Side-chain swaps in a nanobody against an actinomycete ester cyclase

The target is an ester cyclase from Actinomycetes; the chain modeled may be one domain of a longer protein. The binder is a nanobody, a single antibody domain that reaches its target mainly through three loops, CDR1 to CDR3. All structures and binding effects described here are computed from models, and none has been tested at the bench.

Target sequence: MTAGHTGAEAVYARYLLVLDERRWEDLGAVVHDEVTHDGRLMTREQFADLLREDVATIPDLRYELRALVVDGDHLAARLWFDCTPVRPFRGVDTRGQRVAFAEHAFYELVDGRIRSIESVVDVDAVRRQVQGG
Starting nanobody sequence: EVQLQESGGGLVQAGGSLRLSCAASGRTRSIYLMGWFRQAPGKEREFVAEIIPILNVPYYADSVKGRFTISRDNAKNTVYLQMNSLKPEDTAVYYCAAVKDFDDDSLYWGQGTQVTVSS

Folding the sequences together gives this model.
């Protein structure tokens, strides 16, 4: 049934499913043993710890893809979040308010697994929503 | 585990349109792929369209490109098949299918919905 989809699309879909389901034990199928995240080299387990902290901060976190561009082993994604942090998020105390914001990320795959991630989270949007609310 | 329920089939004249729905229920969060197959009497089941719902990336059989559109509503765990410019050769039972996560490659089928296109 996966005929017609690229290998990169399959990897990214599985990555988002692992994140949405909190199946950290399955990260090795989609993330390399070592990954560079925003210029910082870390092990896959260190990266999983960052993801666990995201979920601890935002228990209702869900990953919605709004755009995907694939070129060989490179992907660019626009992600959308509409969620309720229960701790300060990226230095912003949301006071239990629901917030919506984007993340734009670039990925590089090596041997069919994510090796590099560079991303920007729209923290200004979060800050504006809590100041306005 | 995962249950699939098709709806929207029926009788339509050639050139007409129908919209099929497939609602997934049960343990749906790990559905990687959803799609449609069809089977005419005396023929093998054939691929029609598929979508990776979390990515919203569709693919189509050549015989339906430009006439059929697959789409999804992730909030309802539902995929749709909009069938336009229907032809008598589109007459078949249409089956929804889903594949769960990559670790067991599970394939689930609905019971099917009849589409009949009259001349």
């Amino acid at each position: 049934m996966t005929a017609g989809h690229t290998g990169a699309e399959a990897v990214y879909a599985r990555y988002l499913l692992v994140l949405d389901e909190r199946r950290w034990e399955d990260l090795g199928a989609v993330v390399h043993d070592e990954v560079t995240h925003d210029g910082r080299l870390m092990t896959r387990e260190q990266f999983a710890d960052l993801l666990r902290e995201d979920v601890a901060t935002i228990p209702d976190l869900r990953y919605e893809l709004r755009a995907l561009v694939v070129d060989g082993d490179h992907l660019a994604a626009r992600l959308w979040f509409d969620c309720t942090p229960v701790r300060p998020f990226r230095g912003v105390d949301t006071r239990g308010q629901r917030v919506a914001f984007a993340e734009h990320a670039f990925y590089e795959l090596v041997d069919g697994r994510i090796r590099s991630i560079e991303s920007v989270v729209d923290v200004d949007a979060v800050r504006r929503q809590v100041q306005g609310g | 585990e995962v249950q699939l329920q098709e709806s929207g089939g029926g009788l339509v004249q050639a050139g007409g349109s129908l919209r099929l729905s497939c609602a997934a229920s049960g343990r749906t969060r790990s559905i990687y792929l959803m799609g449609w197959f069809r089977q005419a009497p005396g023929k093998e089941r054939e691929f029609v369209a598929e979508i990776i719902p979390i990515l919203n990336v569709p693919y189509y059989a050549d015989s339906v490109k430009g006439r059929f559109t697959i789409s999804r509503d992730n909030a309802k765990n539902t995929v749709y098949l909009q069938m336009n410019s229907l032809k008598p050769e589109d007459t078949a039972v249409y089956y929804c299918a889903a594949v769960k996560d990559f670790d067991d490659d599970s394939l689930y089928w609905g019971q099917g919905t009849q589409v009949t296109v009259s001349s």

Residue numbers run sequentially along each chain as shown, not by an antibody numbering scheme. The site on the target is mostly helical, running from A3 through A13, L17 and E21 to A29, with L65 and L68 on neighboring strands. It mixes greasy patches with charged residues, notably E9, R14, E21 and R23. In the starting nanobody, Y32 (CDR1), I54 and L55 (CDR2) and F102 (CDR3) cover the greasy parts, while E50 (CDR2) hydrogen-bonds to the target's H5. The baseline is the best design so far, and each mutant is compared with it.

1. For the A to E swap at position 97, in CDR3, the interface with the target is predicted to bind no differently. In the baseline, A97 rests against the target's M1; E97 only grazes it, and the binder's L33 also loses M1. The likely reason is that a small alanine contributes little contact to lose. The baseline stays.

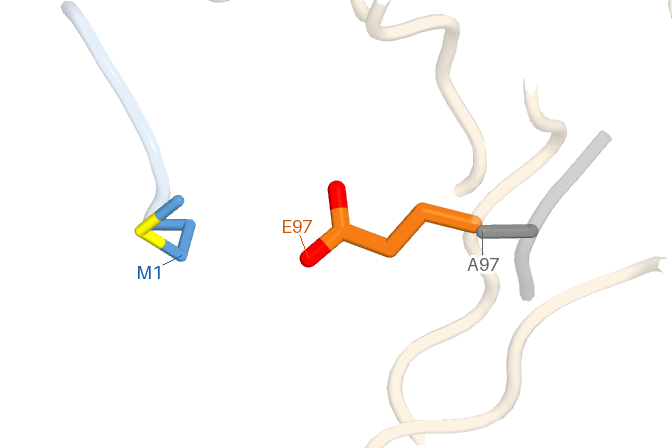
Close-up of A97E near target residue M1, with the old side chain gray, the new one orange and the target blue. The close-ups each come from a single predicted structure, whose polar contacts are dashed; the text goes by what most predictions agree on, which may be fewer bonds.

2. In the mutant with R to L at position 29 (CDR1) and L to V at position 55 (CDR2), the interaction with the target is predicted to be greatly weakened. R29 hydrogen-bonds to the backbone of the target's D20 and lies against E21; L55 nestles among E9, Y12, A13 and L65. The model places neither new side chain dependably. Leucine cannot pair with the acidic E21, which may contribute, but the two swaps cannot be separated. The baseline is unchanged.

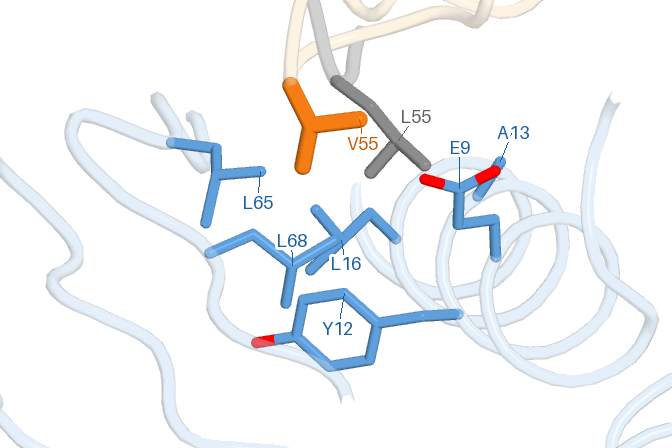
Close-up of L55V, the variant laid onto the earlier design's pose, with target residues E9, Y12, A13, L16, L65 and L68.

3. L to W at position 55, in CDR2, predicted call: much worse. L55 sits against the target's E9, Y12, A13 and L65, a mostly greasy pocket. The mutant's pose is too uncertain to say what W55 touches. Tryptophan is far larger than leucine, so a poor fit in this particular baseline is a reasonable inference. The swap is dropped.

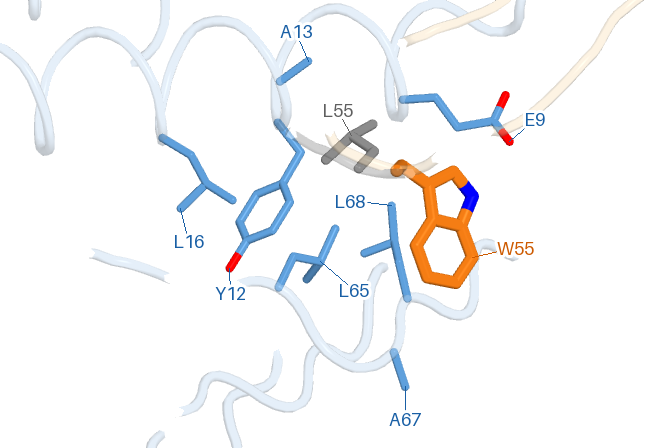
Close-up of L55W with target residues E9, Y12, A13, L16, L65, A67 and L68.

4. The read on G to E at position 35 (CDR1) with E to T at position 50 (CDR2): probably a large loss in predicted affinity. G35 has only a glancing contact with the target's M1, whereas E50 hydrogen-bonds to H5 and lies against it. No reliable contacts can be assigned to either replacement. Threonine lacks glutamate's charge and reach, a possible factor, but E35 arrives at the same time and may matter as much. The baseline holds.

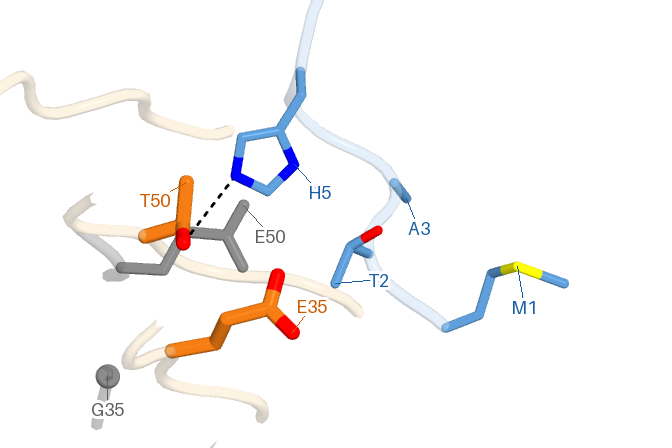
Close-up of G35E and E50T with target residues M1, T2, A3 and H5.

5. The predicted binding call for I to S at position 52 (CDR2) with A to W at position 97 (CDR3) against the target is a large loss. I52 covers the target's H5, and A97 touches M1. The mutant's interface is not modeled clearly enough to trace either new side chain. Serine is smaller and more polar than isoleucine, while tryptophan is much bulkier than alanine; either change could hurt, and this mutant cannot tell them apart. Neither is kept.

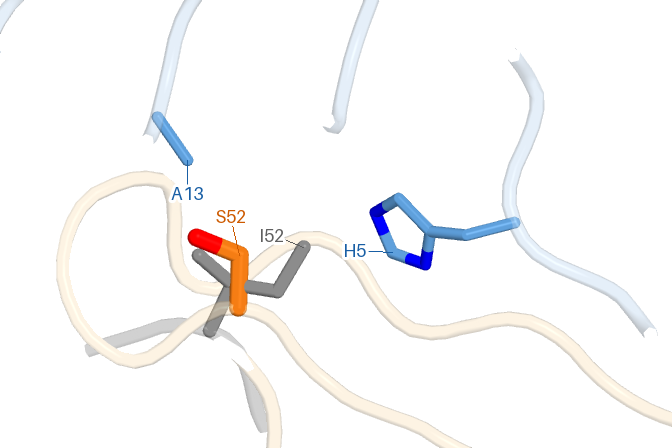
Close-up of I52S with target residues H5 and A13.

6. For the mutant with S to T at position 30 (CDR1) and L to F at position 55 (CDR2), the interface with the target is predicted to bind much worse. The backbone of S30 hydrogen-bonds to the target's E21, and L55 fills the space by E9, Y12, A13 and L65. Where the new residues settle is unclear. Phenylalanine's larger ring may fit poorly at 55, though the threonine's share is unknown. The baseline remains.

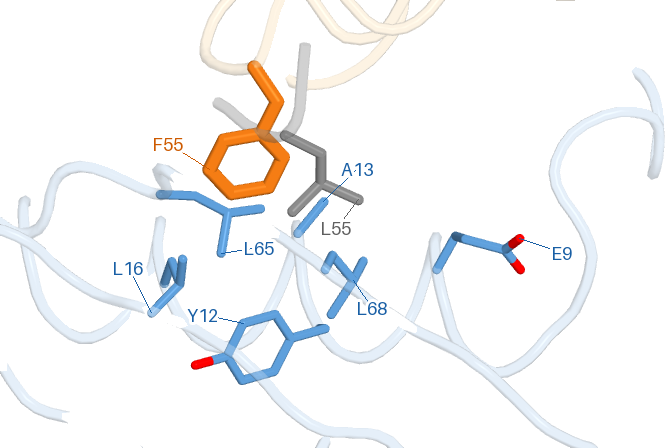
Close-up of L55F with target residues E9, Y12, A13, L16, L65 and L68.

7. In the Y to N mutant at position 32, in CDR1, the interaction with the target is predicted to be weakened. Y32 lies over the target's A10, A13 and L17, a greasy stretch of helix. N32 has no dependable modeled position. Asparagine is smaller and more polar, so it probably covers this surface less well. The baseline keeps its tyrosine.

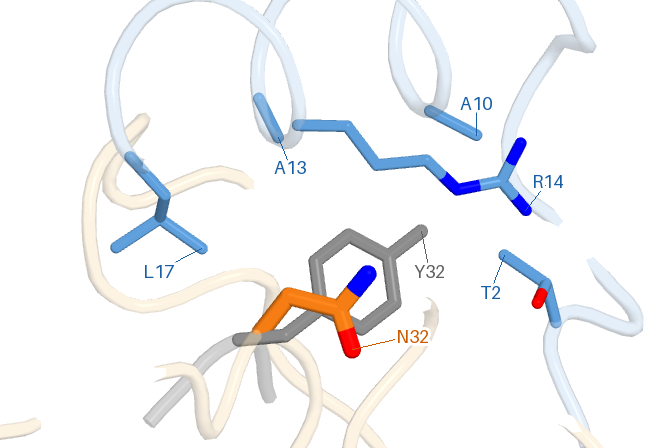
Close-up of Y32N with target residues T2, A10, A13, R14 and L17.

8. S to Y at position 106, in CDR3, predicted call: better. S106 makes no steady contact with the target, while Y106 lies against T2. Elsewhere in CDR3, the backbones of D101 and D103 now hydrogen-bond to the target's R14, and F102 reaches V30. L33, L55 and V57 each give up a contact, with M1, Y12 and H5 respectively. The likely gain is the added contact surface of a large aromatic ring. This mutant becomes the baseline.

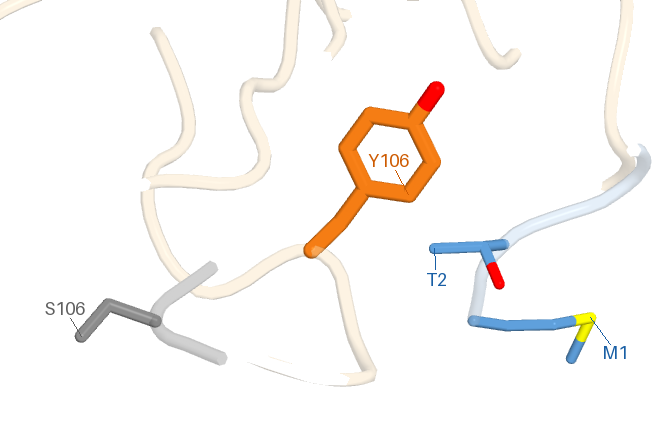
Close-up of S106Y, the old binder laid onto the new pose, with target residues M1 and T2.

9. The read on Y to L at position 32 (CDR1) with D to V at position 101 (CDR3): probably a gain in predicted affinity. In this baseline Y32 touches the target's H5, A10, A13 and R14; L32 touches A13, R14 and L17. D101 forms a salt bridge with R23 but sits near the like-charged E21. V101 gives up both, keeps its backbone hydrogen bond to R14 and lies against R14 and L17. Relief of the repulsion from E21 may help, but the credit cannot be divided between the swaps. Both carry forward in the new baseline.

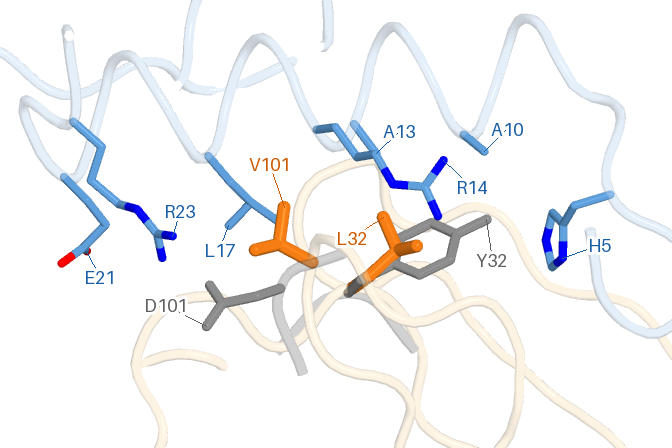
Close-up of Y32L and D101V with target residues H5, A10, A13, R14, L17, E21 and R23.

10. The predicted binding call for E to V at position 50 with I to V at position 51, both in CDR2, against the target is a large loss. E50 hydrogen-bonds to the target's T2 and H5, whereas I51 scarcely meets H5. Neither valine makes a steady contact, and the neighboring V57 also lets go of H5. Valine's side chain cannot hydrogen-bond, which probably matters at 50, though the swaps are not tested apart. The baseline stands.

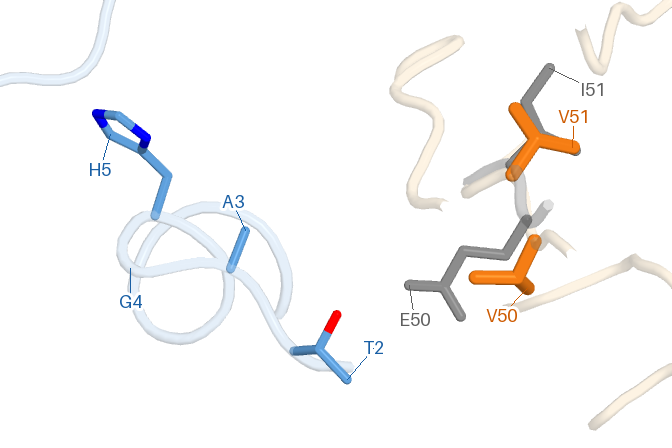
Close-up of E50V and I51V with target residues T2, A3, G4 and H5.

11. For the I to L swap at position 54, in CDR2, the interface with the target is predicted to bind worse. I54 touches the target's A13, L16 and L17; L54 keeps A13 and L16 but loses L17. R29 also leaves E21, and the backbone of D103 loses its hydrogen bond to R14. The two side chains match in size and greasiness, so their different branching is the likelier cause. Isoleucine is retained.

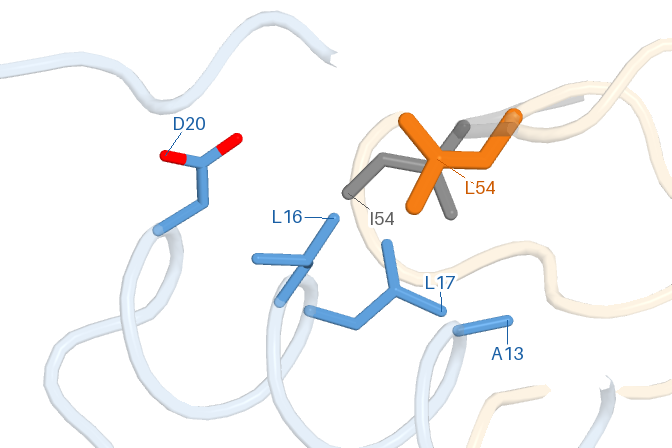
Close-up of I54L with target residues A13, L16, L17 and D20.

12. In the mutant with L to W at position 55 and V to H at position 57, both in CDR2, the interaction with the target is predicted to be preserved. W55 meets the target's E9, L65 and L68, giving up Y12 and A13. H57 keeps the backbone hydrogen bond to H5 and adds one from its side chain. R27 gains a salt bridge with E21, but Y106 leaves T2 and I52 leaves E9. Gains and losses appear to offset each other. The baseline is not replaced.

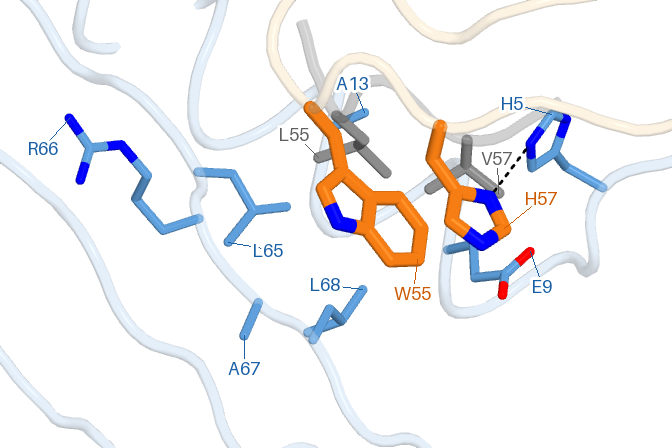
Close-up of L55W and V57H with target residues H5, E9, A13, L65, R66, A67 and L68.

13. S to Y at position 30 with L to H at position 32, both in CDR1, predicted call: much worse. S30 only skims the target's E21 and R23, while L32 lies against A13, R14 and L17. The model leaves both new side chains unsettled. Histidine is more polar than leucine and may suit the greasy A13 and L17 less, but Y30 could also be responsible. The baseline is kept.

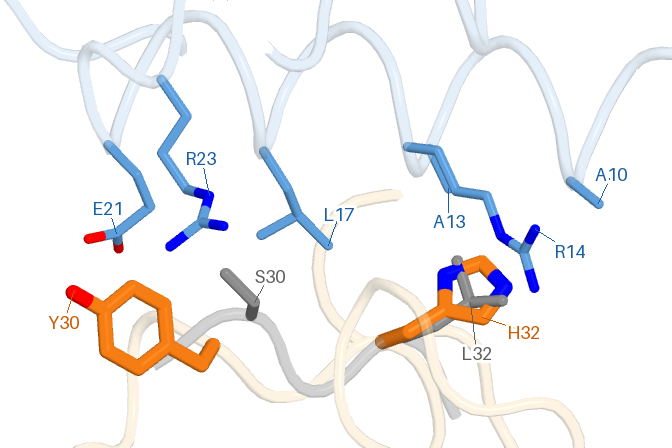
Close-up of S30Y and L32H with target residues A10, A13, R14, L17, E21 and R23.

14. The read on L to D at position 32, in CDR1: probably a large loss in predicted affinity. L32 covers the target's A13 and L17 and touches R14. D32 cannot be placed with any assurance. A negative charge is costly to bury beside greasy residues, and the nearby positive R14 evidently does not compensate in the prediction. Leucine stays in the baseline.

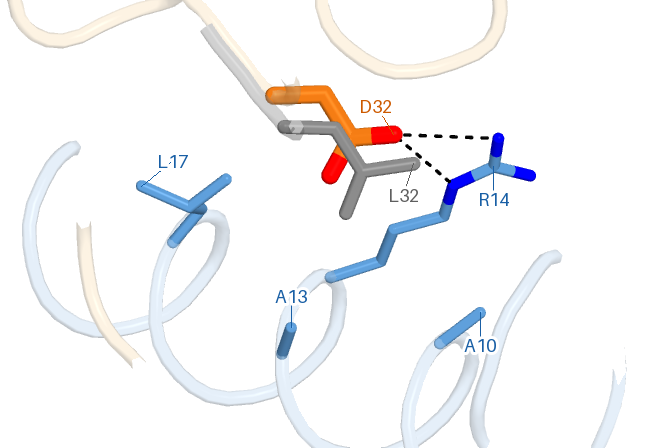
Close-up of L32D with target residues A10, A13, R14 and L17.

15. The predicted binding call for L to I at position 32, in CDR1, against the target is a large loss. I32 touches the same target residues as L32: A13, R14 and L17. The only listed loss is Y106's contact with T2. That seems too little to account for the size of the drop, so the contacts leave this result largely unexplained. The baseline does not change.

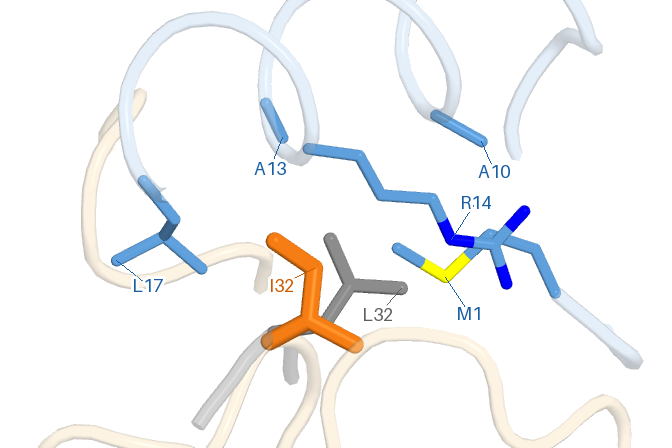
Close-up of L32I with target residues M1, A10, A13, R14 and L17.

16. For the mutant with L to V at position 55 (CDR2) and D to N at position 103 (CDR3), the interface with the target is predicted to bind worse. V55 trades the target's Y12 for L68 while keeping E9, A13 and L65. N103 loses the backbone hydrogen bond to R14. R29 gains a salt bridge with E21, yet V57 loses H5 altogether. The weaker hold on R14 and H5 may outweigh the gain, without showing which swap is at fault. The baseline remains in place.

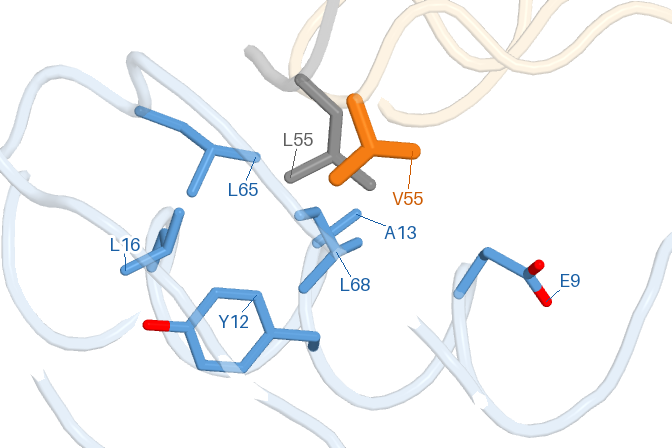
Close-up of L55V with target residues E9, Y12, A13, L16, L65 and L68.

17. In the mutant with L to V at position 55 and V to R at position 57, both in CDR2, the interaction with the target is predicted to be strengthened. V55 touches the target's A13, L65 and L68. V57 had held H5; R57 instead forms a salt bridge with E9. L33 gains G4 and H5, and F47 gains T2, while E50 and I52 give up H5. The new pairing of opposite charges is a plausible source of the gain, but V55 arrives with it. This mutant becomes the baseline.

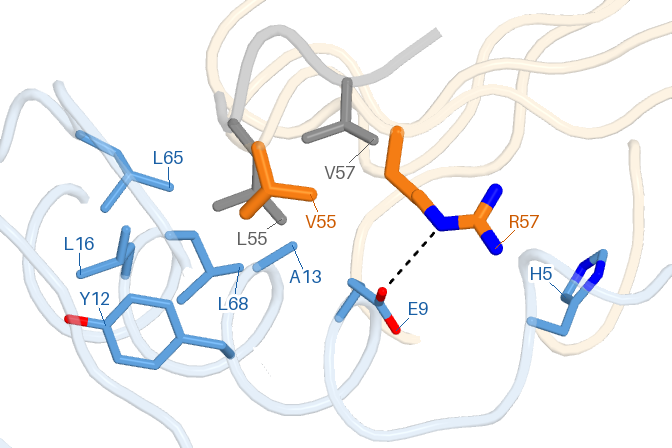
Close-up of L55V and V57R with target residues H5, E9, Y12, A13, L16, L65 and L68.

That last mutant is the overall best, carrying L32, V55, R57, V101 and Y106. It is predicted to bind far better than the starting nanobody, and its modeled interface is held with moderate confidence.

Final nanobody sequence: EVQLQESGGGLVQAGGSLRLSCAASGRTRSILLMGWFRQAPGKEREFVAEIIPIVNRPYYADSVKGRFTISRDNAKNTVYLQMNSLKPEDTAVYYCAAVKVFDDDYLYWGQGTQVTVSS

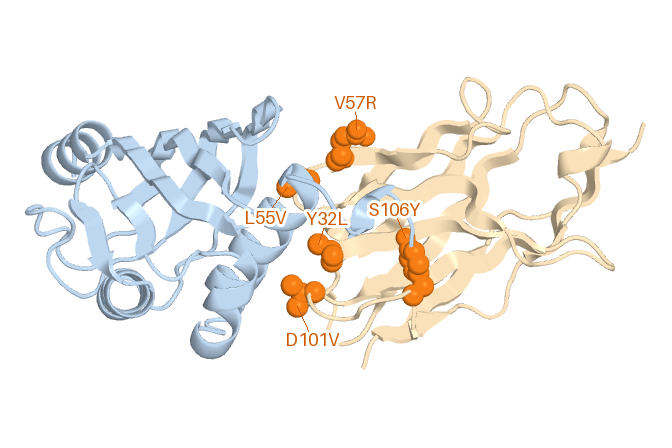
The whole final complex, with the target pale blue, the binder pale orange and the side chains that differ from the start shown as orange spheres.

What this target wants from a binder

The predictions favor a greasy core edged with well-placed charge. At position 32, leucine suits the target's R14 and L17: aspartate and even isoleucine are predicted to be much worse, although leucine itself came in alongside V101. At 54, isoleucine is favored over leucine against A13, L16 and L17. At 55, a compact greasy residue facing A13, L65 and L68 looks suitable, but valine was never tried alone. Tryptophan there fails by itself in the starting design, yet is tolerated later beside H57, so bulk is a risk and not a strict bar.

Charge pays where it finds a partner. R57 pairs with the target's E9, and R29 with E21, though neither contribution is isolated. E50 is worth keeping for its hydrogen bonds near the target's T2 and G4; both mutants that replace it are predicted to be much worse, each with a second swap present. In CDR3, tyrosine at 106 is the clearest single gain. V101 avoids placing an acid near E21, and F102, never varied, covers R14, V18 and A29.

The predictions advise against polar or acidic side chains at 32 and against giving up glutamate at 50. Position 97 tolerates glutamate, so it offers little leverage on its own. Similar contacts do not guarantee similar binding, as isoleucine at 32 shows, so even conservative swaps deserve their own test.